The target is a DUF6968 domain-containing protein from Alphaproteobacteria, and the sequence used here may be one domain of it. Its binding site spans a stretch of strand, the face of a helix and a loop near the C-terminus.

Target sequence: MAVSFVQRTFSVDGAEVTCRFFLPEPEQGGHFQCRYEIAWPEGSRFRKAYAVDEVQALLLAMQMAHAELLSERENNGRQVLWLDQRSLGLPIANSIRDLDPGSSF

Starting nanobody (VHH): EVQLVESGGGLVQPGGSLTLSCAASGFTIEDNAMAWYRQAPGKKRELVAGILFADLPLYMDSVKGRFTISRDNAKNSVYLQMNSLRAEDTAVYYCATSLLINTIDWNVDYNLWGQGTLVTVSS

Predicted starting complex, target first:
Amino acid sequence: MAVSFVQRTFSVDGAEVTCRFFLPEPEQGGHFQCRYEIAWPEGSRFRKAYAVDEVQALLLAMQMAHAELLSERENNGRQVLWLDQRSLGLPIANSIRDLDPGSSF
Amino acid sequence: EVQLVESGGGLVQPGGSLTLSCAASGFTIEDNAMAWYRQAPGKKRELVAGILFADLPLYMDSVKGRFTISRDNAKNSVYLQMNSLRAEDTAVYYCATSLLINTIDWNVDYNLWGQGTLVTVSS
Repeated sequence: MAVSFVQRTFSVDGAEVTCRFFLPEPEQGGHFQCRYEIAWPEGSRFRKAYAVDEVQALLLAMQMAHAELLSERENNGRQVLWLDQRSLGLPIANSIRDLDPGSSF
Repeated sequence: EVQLVESGGGLVQPGGSLTLSCAASGFTIEDNAMAWYRQAPGKKRELVAGILFADLPLYMDSVKGRFTISRDNAKNSVYLQMNSLRAEDTAVYYCATSLLINTIDWNVDYNLWGQGTLVTVSS
């Protein structure tokens, strides 16, 4: 199950950076995980979200990917855009909503 | 065994500084949100600062500009640098996280807490 099922490409300082989400998978204890990859120019980073069902795992993975992208903007000064916009069109955690105030999720 | 241990509390004068440490054992903090809470006598425990796995800090308005949260994944520890301390900062400070579900938001129940470290700001 290494094939991603959805993805989005961002512009990071003018380079294409693809974020790929993998199908949520069951794990021990009846919980689920959702892996994602951000293919940064300096090397791909893989992370995963853990949750009680497939939907929550996917939503958390998208929120985590969104936070990781915004962190590069805030901590490393990178220009991160989607479709030439600063808003990245991903679900956003309430605690960091001010970092993407145009998010509708 | 899974635990969080706070240290670095003490007595300090107004305007002074302290650094609190939170060492985690039995799990790695790299993929977790970590938070500092405080509880003053007779008050409810309140969030002070948090830091997401992606090193995005959040501060309550009362501490912005004075407190800095940071993490060191290699030392499996979280820190709270407290500057310009005021009497109203007097409290027991707790480190917290969640182990069952990734915590990307502060509105979920934290389920792992340290025992606390006392900070007293007094002349």

All structures and binding effects were computed from modelled interfaces, not measured. Each variant was built from, and compared with, the best design up to that point, called the reference. Residues are numbered sequentially along each chain, not by an antibody scheme, and every swap is in the binder.

Swapping Asp105 to Lys in CDR3 was predicted to be strongly deleterious. The aspartate had rested against target Ala93 and Asn94 and hydrogen-bonded to the backbone of target Asn94 and Ser95. A carboxylate can accept bonds from backbone NH groups and lysine cannot, which may explain why the variant could not be placed reliably on the target.

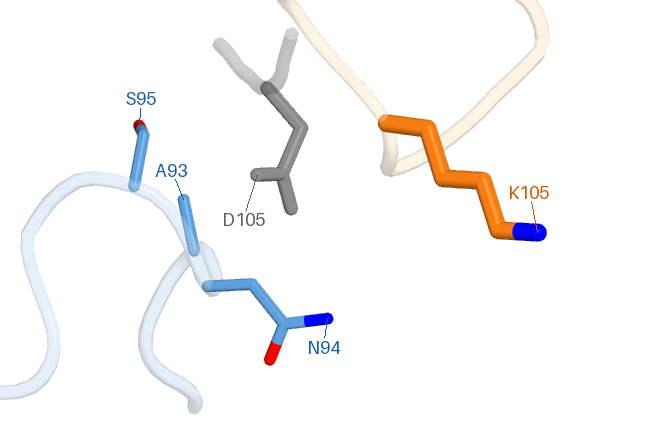
Asp105 to Lys, with the old side chain in gray, the new one in orange and target Ala93, Asn94 and Ser95 in blue. Here and below, any dashes link polar atoms that lie close in one sampled model; the discussion ignores those that don't recur across predictions.

With Leu56 to Asn in CDR2, the modelled interaction got much weaker. The leucine had nestled among target Ala67, Ser71, Glu74, Ile96 and Leu99, whereas the variant had no dependable binding mode. Asparagine is similar in size, but its polar amide probably suits this partly greasy pocket poorly.

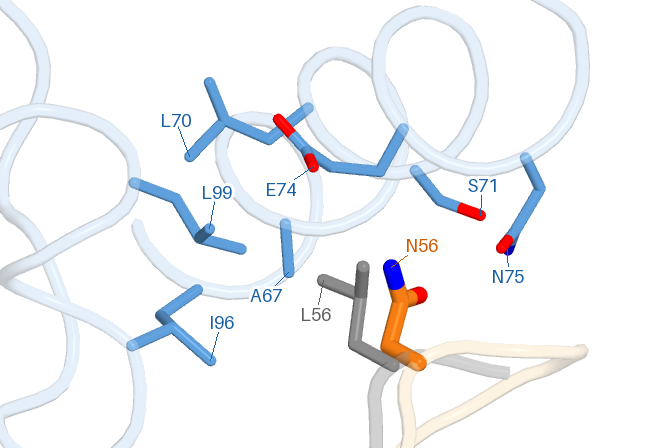
Leu56 to Asn, overlaid on the reference pose, among target Ala67, Ser71, Glu74, Ile96 and Leu99.

Leu58 to Arg, also in CDR2, was expected to enhance affinity and became the reference. Leucine had only grazed target Ser95. Arginine hydrogen-bonded to that residue's backbone, lay against target Ile96 and Leu99, and formed a salt bridge with target Asp98. Its long stem and charged tip apparently outweighed a contact lost elsewhere, between binder Ile101 and target Val52.

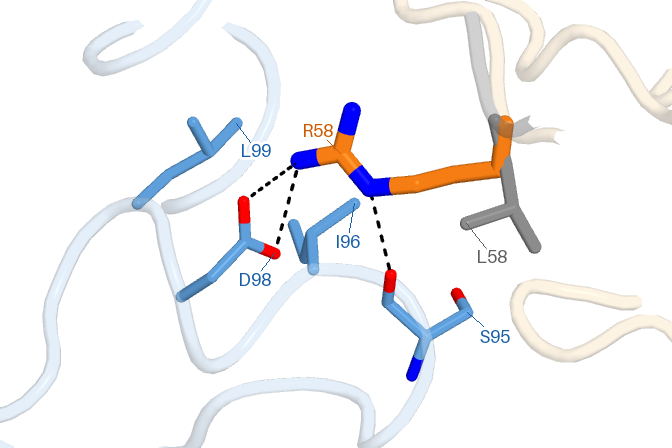
Leu58 to Arg beside target Ser95, Ile96, Asp98 and Leu99.

A variant combining Phe53 to Glu and Ala54 to Arg in CDR2 was predicted to bind far more weakly. Phenylalanine had touched target Arg47, Met64 and Glu68. Glutamate gained a salt bridge with Arg47, but lost Met64 and sat near the like-charged Glu68. The new arginine, in turn, came close to target Arg45 and Arg47. On a surface of mixed charge, either swap could have brought more repulsion than attraction.

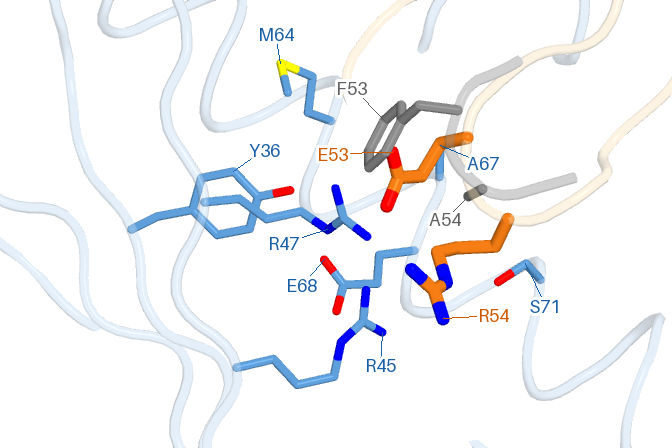
Phe53 to Glu and Ala54 to Arg near target Arg45, Arg47, Met64, Glu68 and Ser71.

Leu56 to Asn, now in the presence of Arg58, was again predicted to be highly deleterious. Leucine's contacts with the target helix and with target Ile96 and Leu99 gave way to an uncertain placement, so the added salt bridge did not seem to compensate.

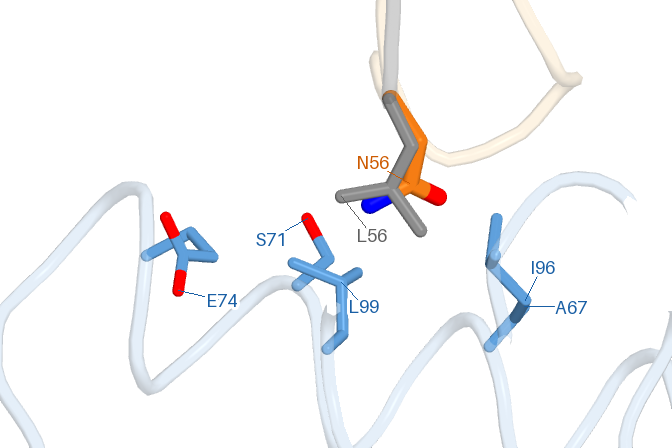
Leu56 to Asn with target Ala67, Ser71, Glu74, Ile96 and Leu99.

Ile104 to Ser in CDR3 was predicted to be neutral and was not kept. Isoleucine had leaned on target Gln63, Met64 and Ala93, with a backbone hydrogen bond to target Ser95. Serine kept only Gln63 but hydrogen-bonded to it, and binder Asn102 and Asp105 picked up packing nearby. These gains may have balanced the lost bulk.

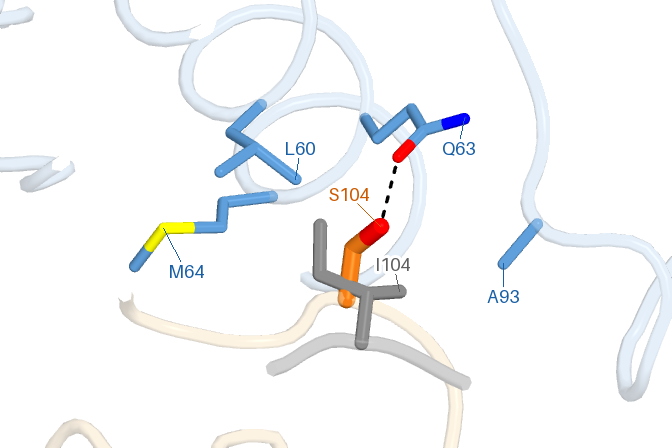
Ile104 to Ser facing target Leu60, Gln63, Met64 and Ala93.

Together, Phe53 to Gly and Leu56 to Lys were expected to reduce affinity sharply. No trustworthy pose emerged. Glycine removed the ring that had covered target Arg47 and Met64, while lysine put a charge where leucine had met target Ala67, Ile96 and Leu99. Either could have been responsible.

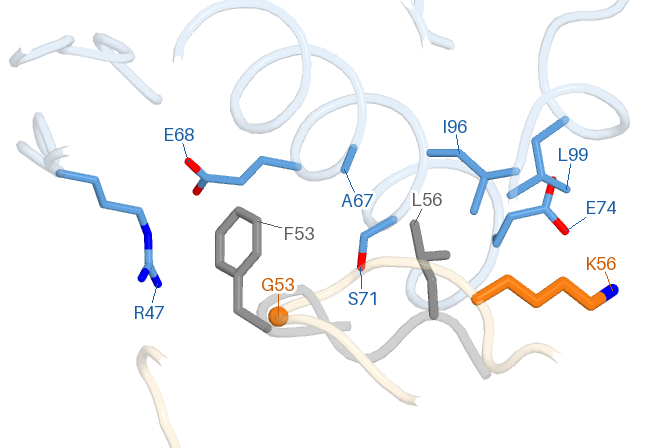
Phe53 to Gly and Leu56 to Lys, overlaid on the reference pose, near target Arg47, Ala67, Glu68, Ile96 and Leu99.

After Leu52 to Thr in CDR2, the modelled interaction got stronger, and this variant became the reference. Both side chains merely brushed target Ile96, so direct contacts do not explain the gain. The smaller residue may have let the loops settle differently: binder Ala54 reached target Ala67 and binder Ile101 regained target Val52, although binder Ile104 lost its backbone bond to target Ser95.

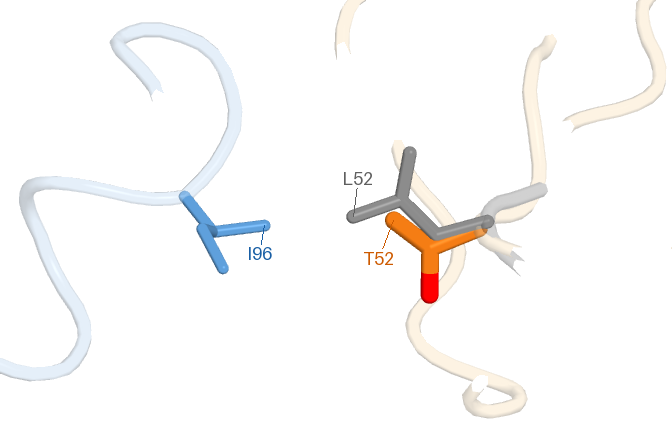
Leu52 to Thr next to target Ile96.

Pairing Phe53 to Ile with Asn102 to Trp in CDR3 was predicted to be strongly deleterious. Isoleucine retained target Arg47 and Met64 but lost Ala67 and Glu68. Asparagine had hydrogen-bonded to the target strand's backbone at Lys48 and Tyr50, whereas tryptophan only rested against those residues. Binder Asp105 also lost its bond to target Asn94. The missing hydrogen bonds are a plausible cause, though the swaps were not separated.

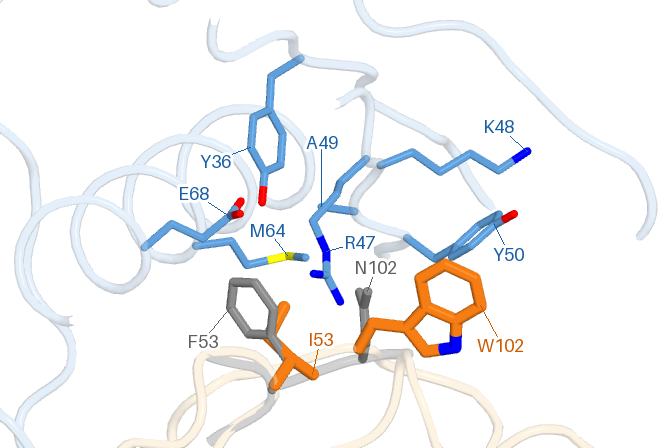
Phe53 to Ile and Asn102 to Trp near target Arg47, Lys48, Ala49, Tyr50 and Met64.

The variant with Leu100 to Pro and Ile104 to Ser, both in CDR3, was predicted to bind more tightly and became the reference. Proline sat against target His31, which leucine had hardly reached, and may also have stiffened the loop. Serine gave up most of isoleucine's packing on target Leu60, Gln63, Met64 and Ala93. Its earlier neutral result points toward proline as the source of the gain, but that was in another background, and proline was never tried alone.

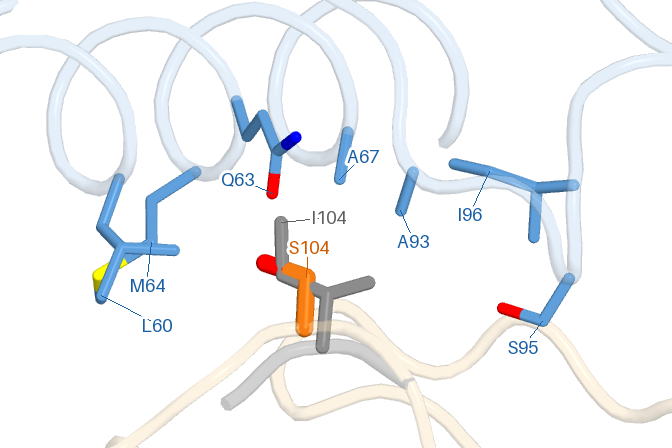
Ile104 to Ser among target Leu60, Gln63, Met64, Ala93 and Ser95.

Thr52 to Tyr with Asn102 to Met made the modelled interaction much weaker. Tyrosine found new contacts with target Ala67, Ala93 and Ile96, but methionine lost asparagine's bonds to the strand and made no lasting contact. Binder Pro100 and Ile101 also came away from target His31 and Ala51. Extra packing in one loop apparently could not offset disruption in the other.

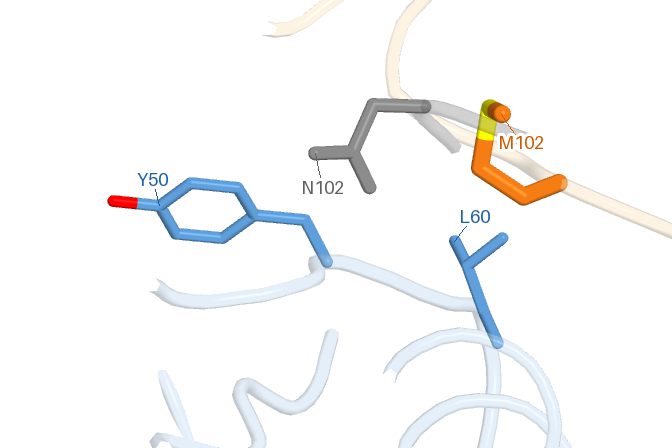
Asn102 to Met near target Tyr50 and Leu60, with the reference binder overlaid on the variant's pose.

On its own, Asn102 to Glu was expected to reduce affinity greatly. The bonds to target Lys48 and Tyr50 and the contact with target Ala49 vanished, and binder Pro100, Ile101 and Asp105 each lost some packing. This single swap suggests that the strand needs a short amide able to both donate and accept hydrogen bonds, which glutamate, methionine and tryptophan all lack.

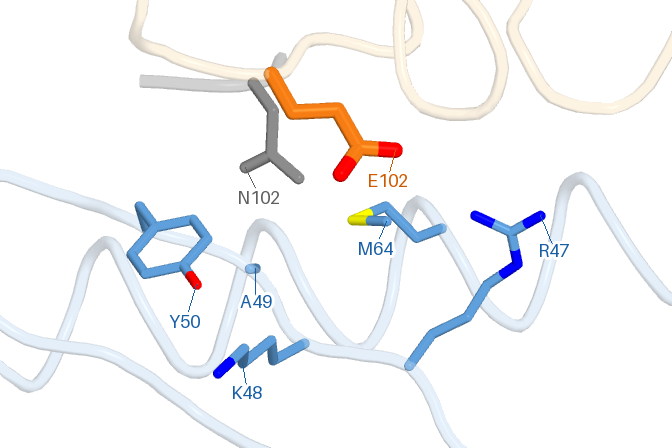
Asn102 to Glu alongside target Lys48, Ala49, Tyr50 and Met64.

Combining Thr52 to Ser and Phe53 to Tyr was predicted to be deleterious. Tyrosine kept the ring's contacts and added hydrogen bonds to target Tyr36 and the backbone of target Met64. Serine lost threonine's faint touch on target Ser95 and Ile96, and binder Asp105 lost packing against target Asn94. The contacts do not clearly explain the result, but new hydrogen bonds need not repay the cost of burying a hydroxyl.

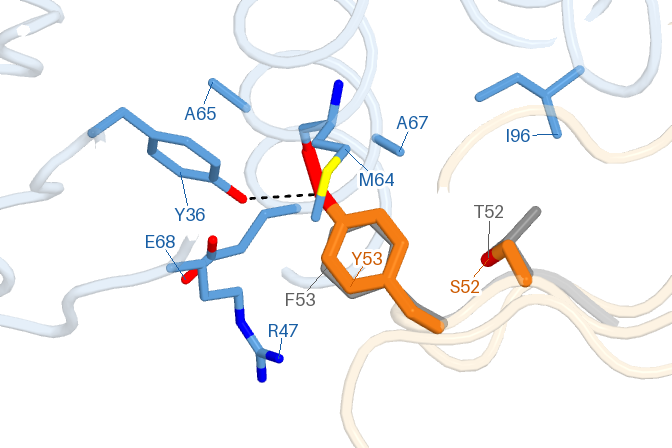
Thr52 to Ser and Phe53 to Tyr with target Tyr36, Arg47, Met64, Ala67 and Ile96.

A variant carrying Asp55 to Arg in CDR2 and Ile101 to Phe in CDR3 was predicted to bind more weakly. Position 55 kept its bond to target Asn75, made through the binder's backbone. Phenylalanine added target His31 and Tyr50 to isoleucine's partners, Ala51 and Val52. However, binder Asp105 lost packing on target Asn94 and its bond to the Ser95 backbone, which may have cost more than the ring gained.

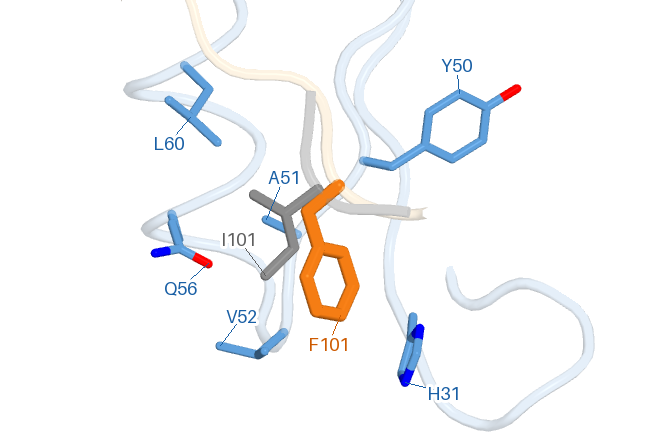
Ile101 to Phe beside target His31, Tyr50, Ala51 and Val52.

With Trp106 to His in CDR3, the modelled interaction got weaker. Tryptophan had lain against target Ser95, while histidine held no consistent contact, perhaps because its smaller, more polar ring covers the loop less well.

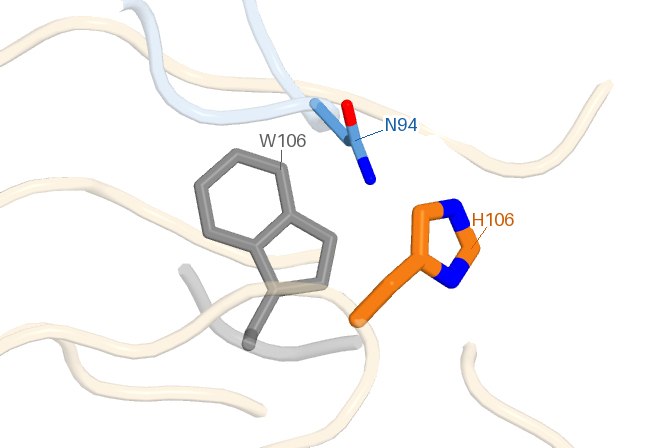
Trp106 to His near target Asn94, with the reference binder overlaid on the variant's pose.

Ile101 to Phe together with Trp106 to Phe was expected to reduce affinity. Phe101 again reached target His31 and Tyr50, and Phe106 preserved the contact with target Ser95, so the contacts offer no clear reason. Touching more residues did not mean a better predicted fit.

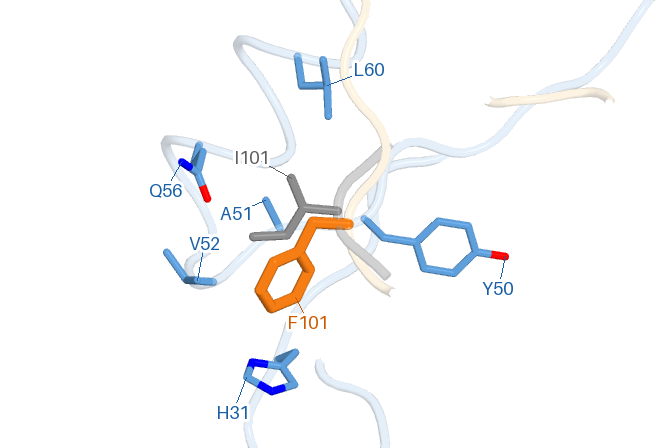
Ile101 to Phe among target His31, Tyr50, Ala51, Val52, Gln56 and Leu60.

Arg58 to Lys was predicted to be deleterious. Lysine hydrogen-bonded to the backbone of target Ser95, but lost the salt bridge with target Asp98 and the contact with target Leu99. Since the charge was unchanged, arginine's reach and broad guanidinium group probably mattered.

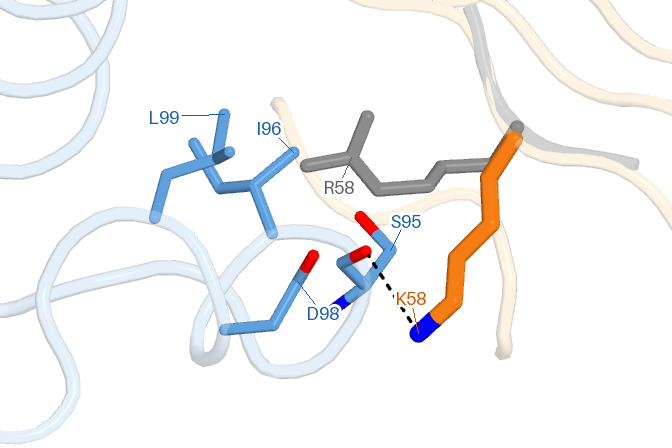
Arg58 to Lys near target Ser95, Ile96, Asp98 and Leu99.

With Asp105 to Ser and Asn107 to Ser in CDR3, the nanobody was predicted to bind far more weakly. Ser105 only skimmed target Ala93, losing the aspartate's hydrogen bonds to target Asn94 and Ser95. Position 107 made no persistent contact before or after. The loss of Asp105 is the likelier cause, in keeping with the lysine variant.

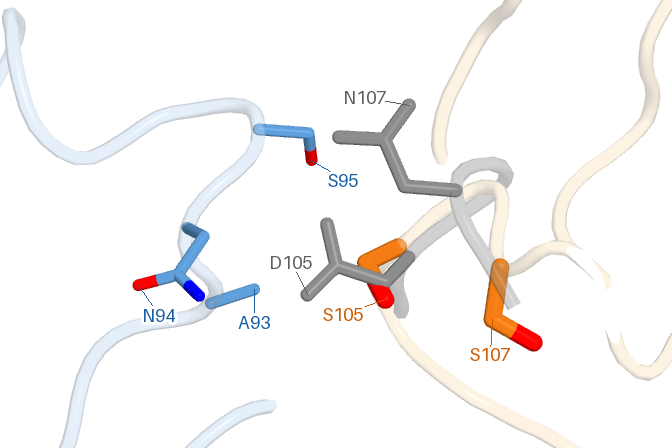
Asp105 to Ser and Asn107 to Ser by target Ala93, Asn94 and Ser95.

The best design overall carried Leu52 to Thr, Leu58 to Arg, Leu100 to Pro and Ile104 to Ser. It was predicted to bind far more tightly than the start, with a confidently modelled interface.

Final sequence: EVQLVESGGGLVQPGGSLTLSCAASGFTIEDNAMAWYRQAPGKKRELVAGITFADLPRYMDSVKGRFTISRDNAKNSVYLQMNSLRAEDTAVYYCATSLPINTSDWNVDYNLWGQGTLVTVSS

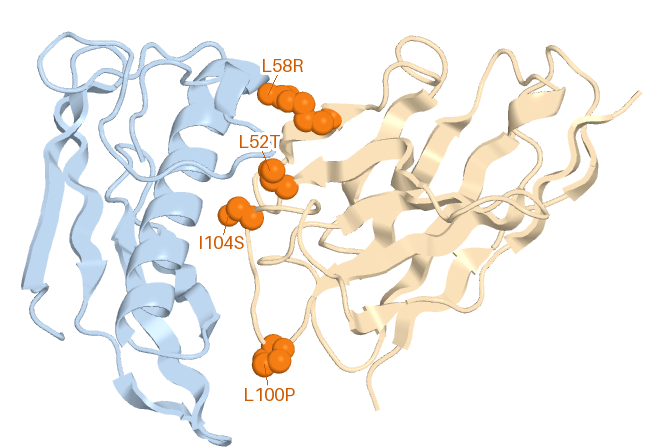
The whole final complex, with the target in pale blue, the binder in pale orange and side chains that differ from the start as orange spheres.

Against this target, the predictions favor short polar side chains in CDR3 that bond to exposed backbone: the binder's Asn102 amide at target Lys48 and Tyr50, and its Asp105 carboxylate at target Asn94 and Ser95. In CDR2 they favor hydrophobic Leu56 between target Ala67, Ile96 and Leu99, and Arg58 reaching target Asp98. Binder Phe53 over target Arg47 and Met64 also appears worth keeping, although it was only changed in pairs. Supporting roles go to the binder's compact Thr52, its acidic Glu30 and Asp31 beside target Arg47, and its Pro100, Ile101 and Trp106 for packing, while position 104 tolerates serine.

The predictions argue against replacing Asn102 or Asp105, making position 56 polar, or exchanging Arg58 for lysine. Less certainly, because the evidence comes from paired swaps, they also disfavor charges at binder positions 53 and 54 and large rings at 52 and 101, even where these add contacts.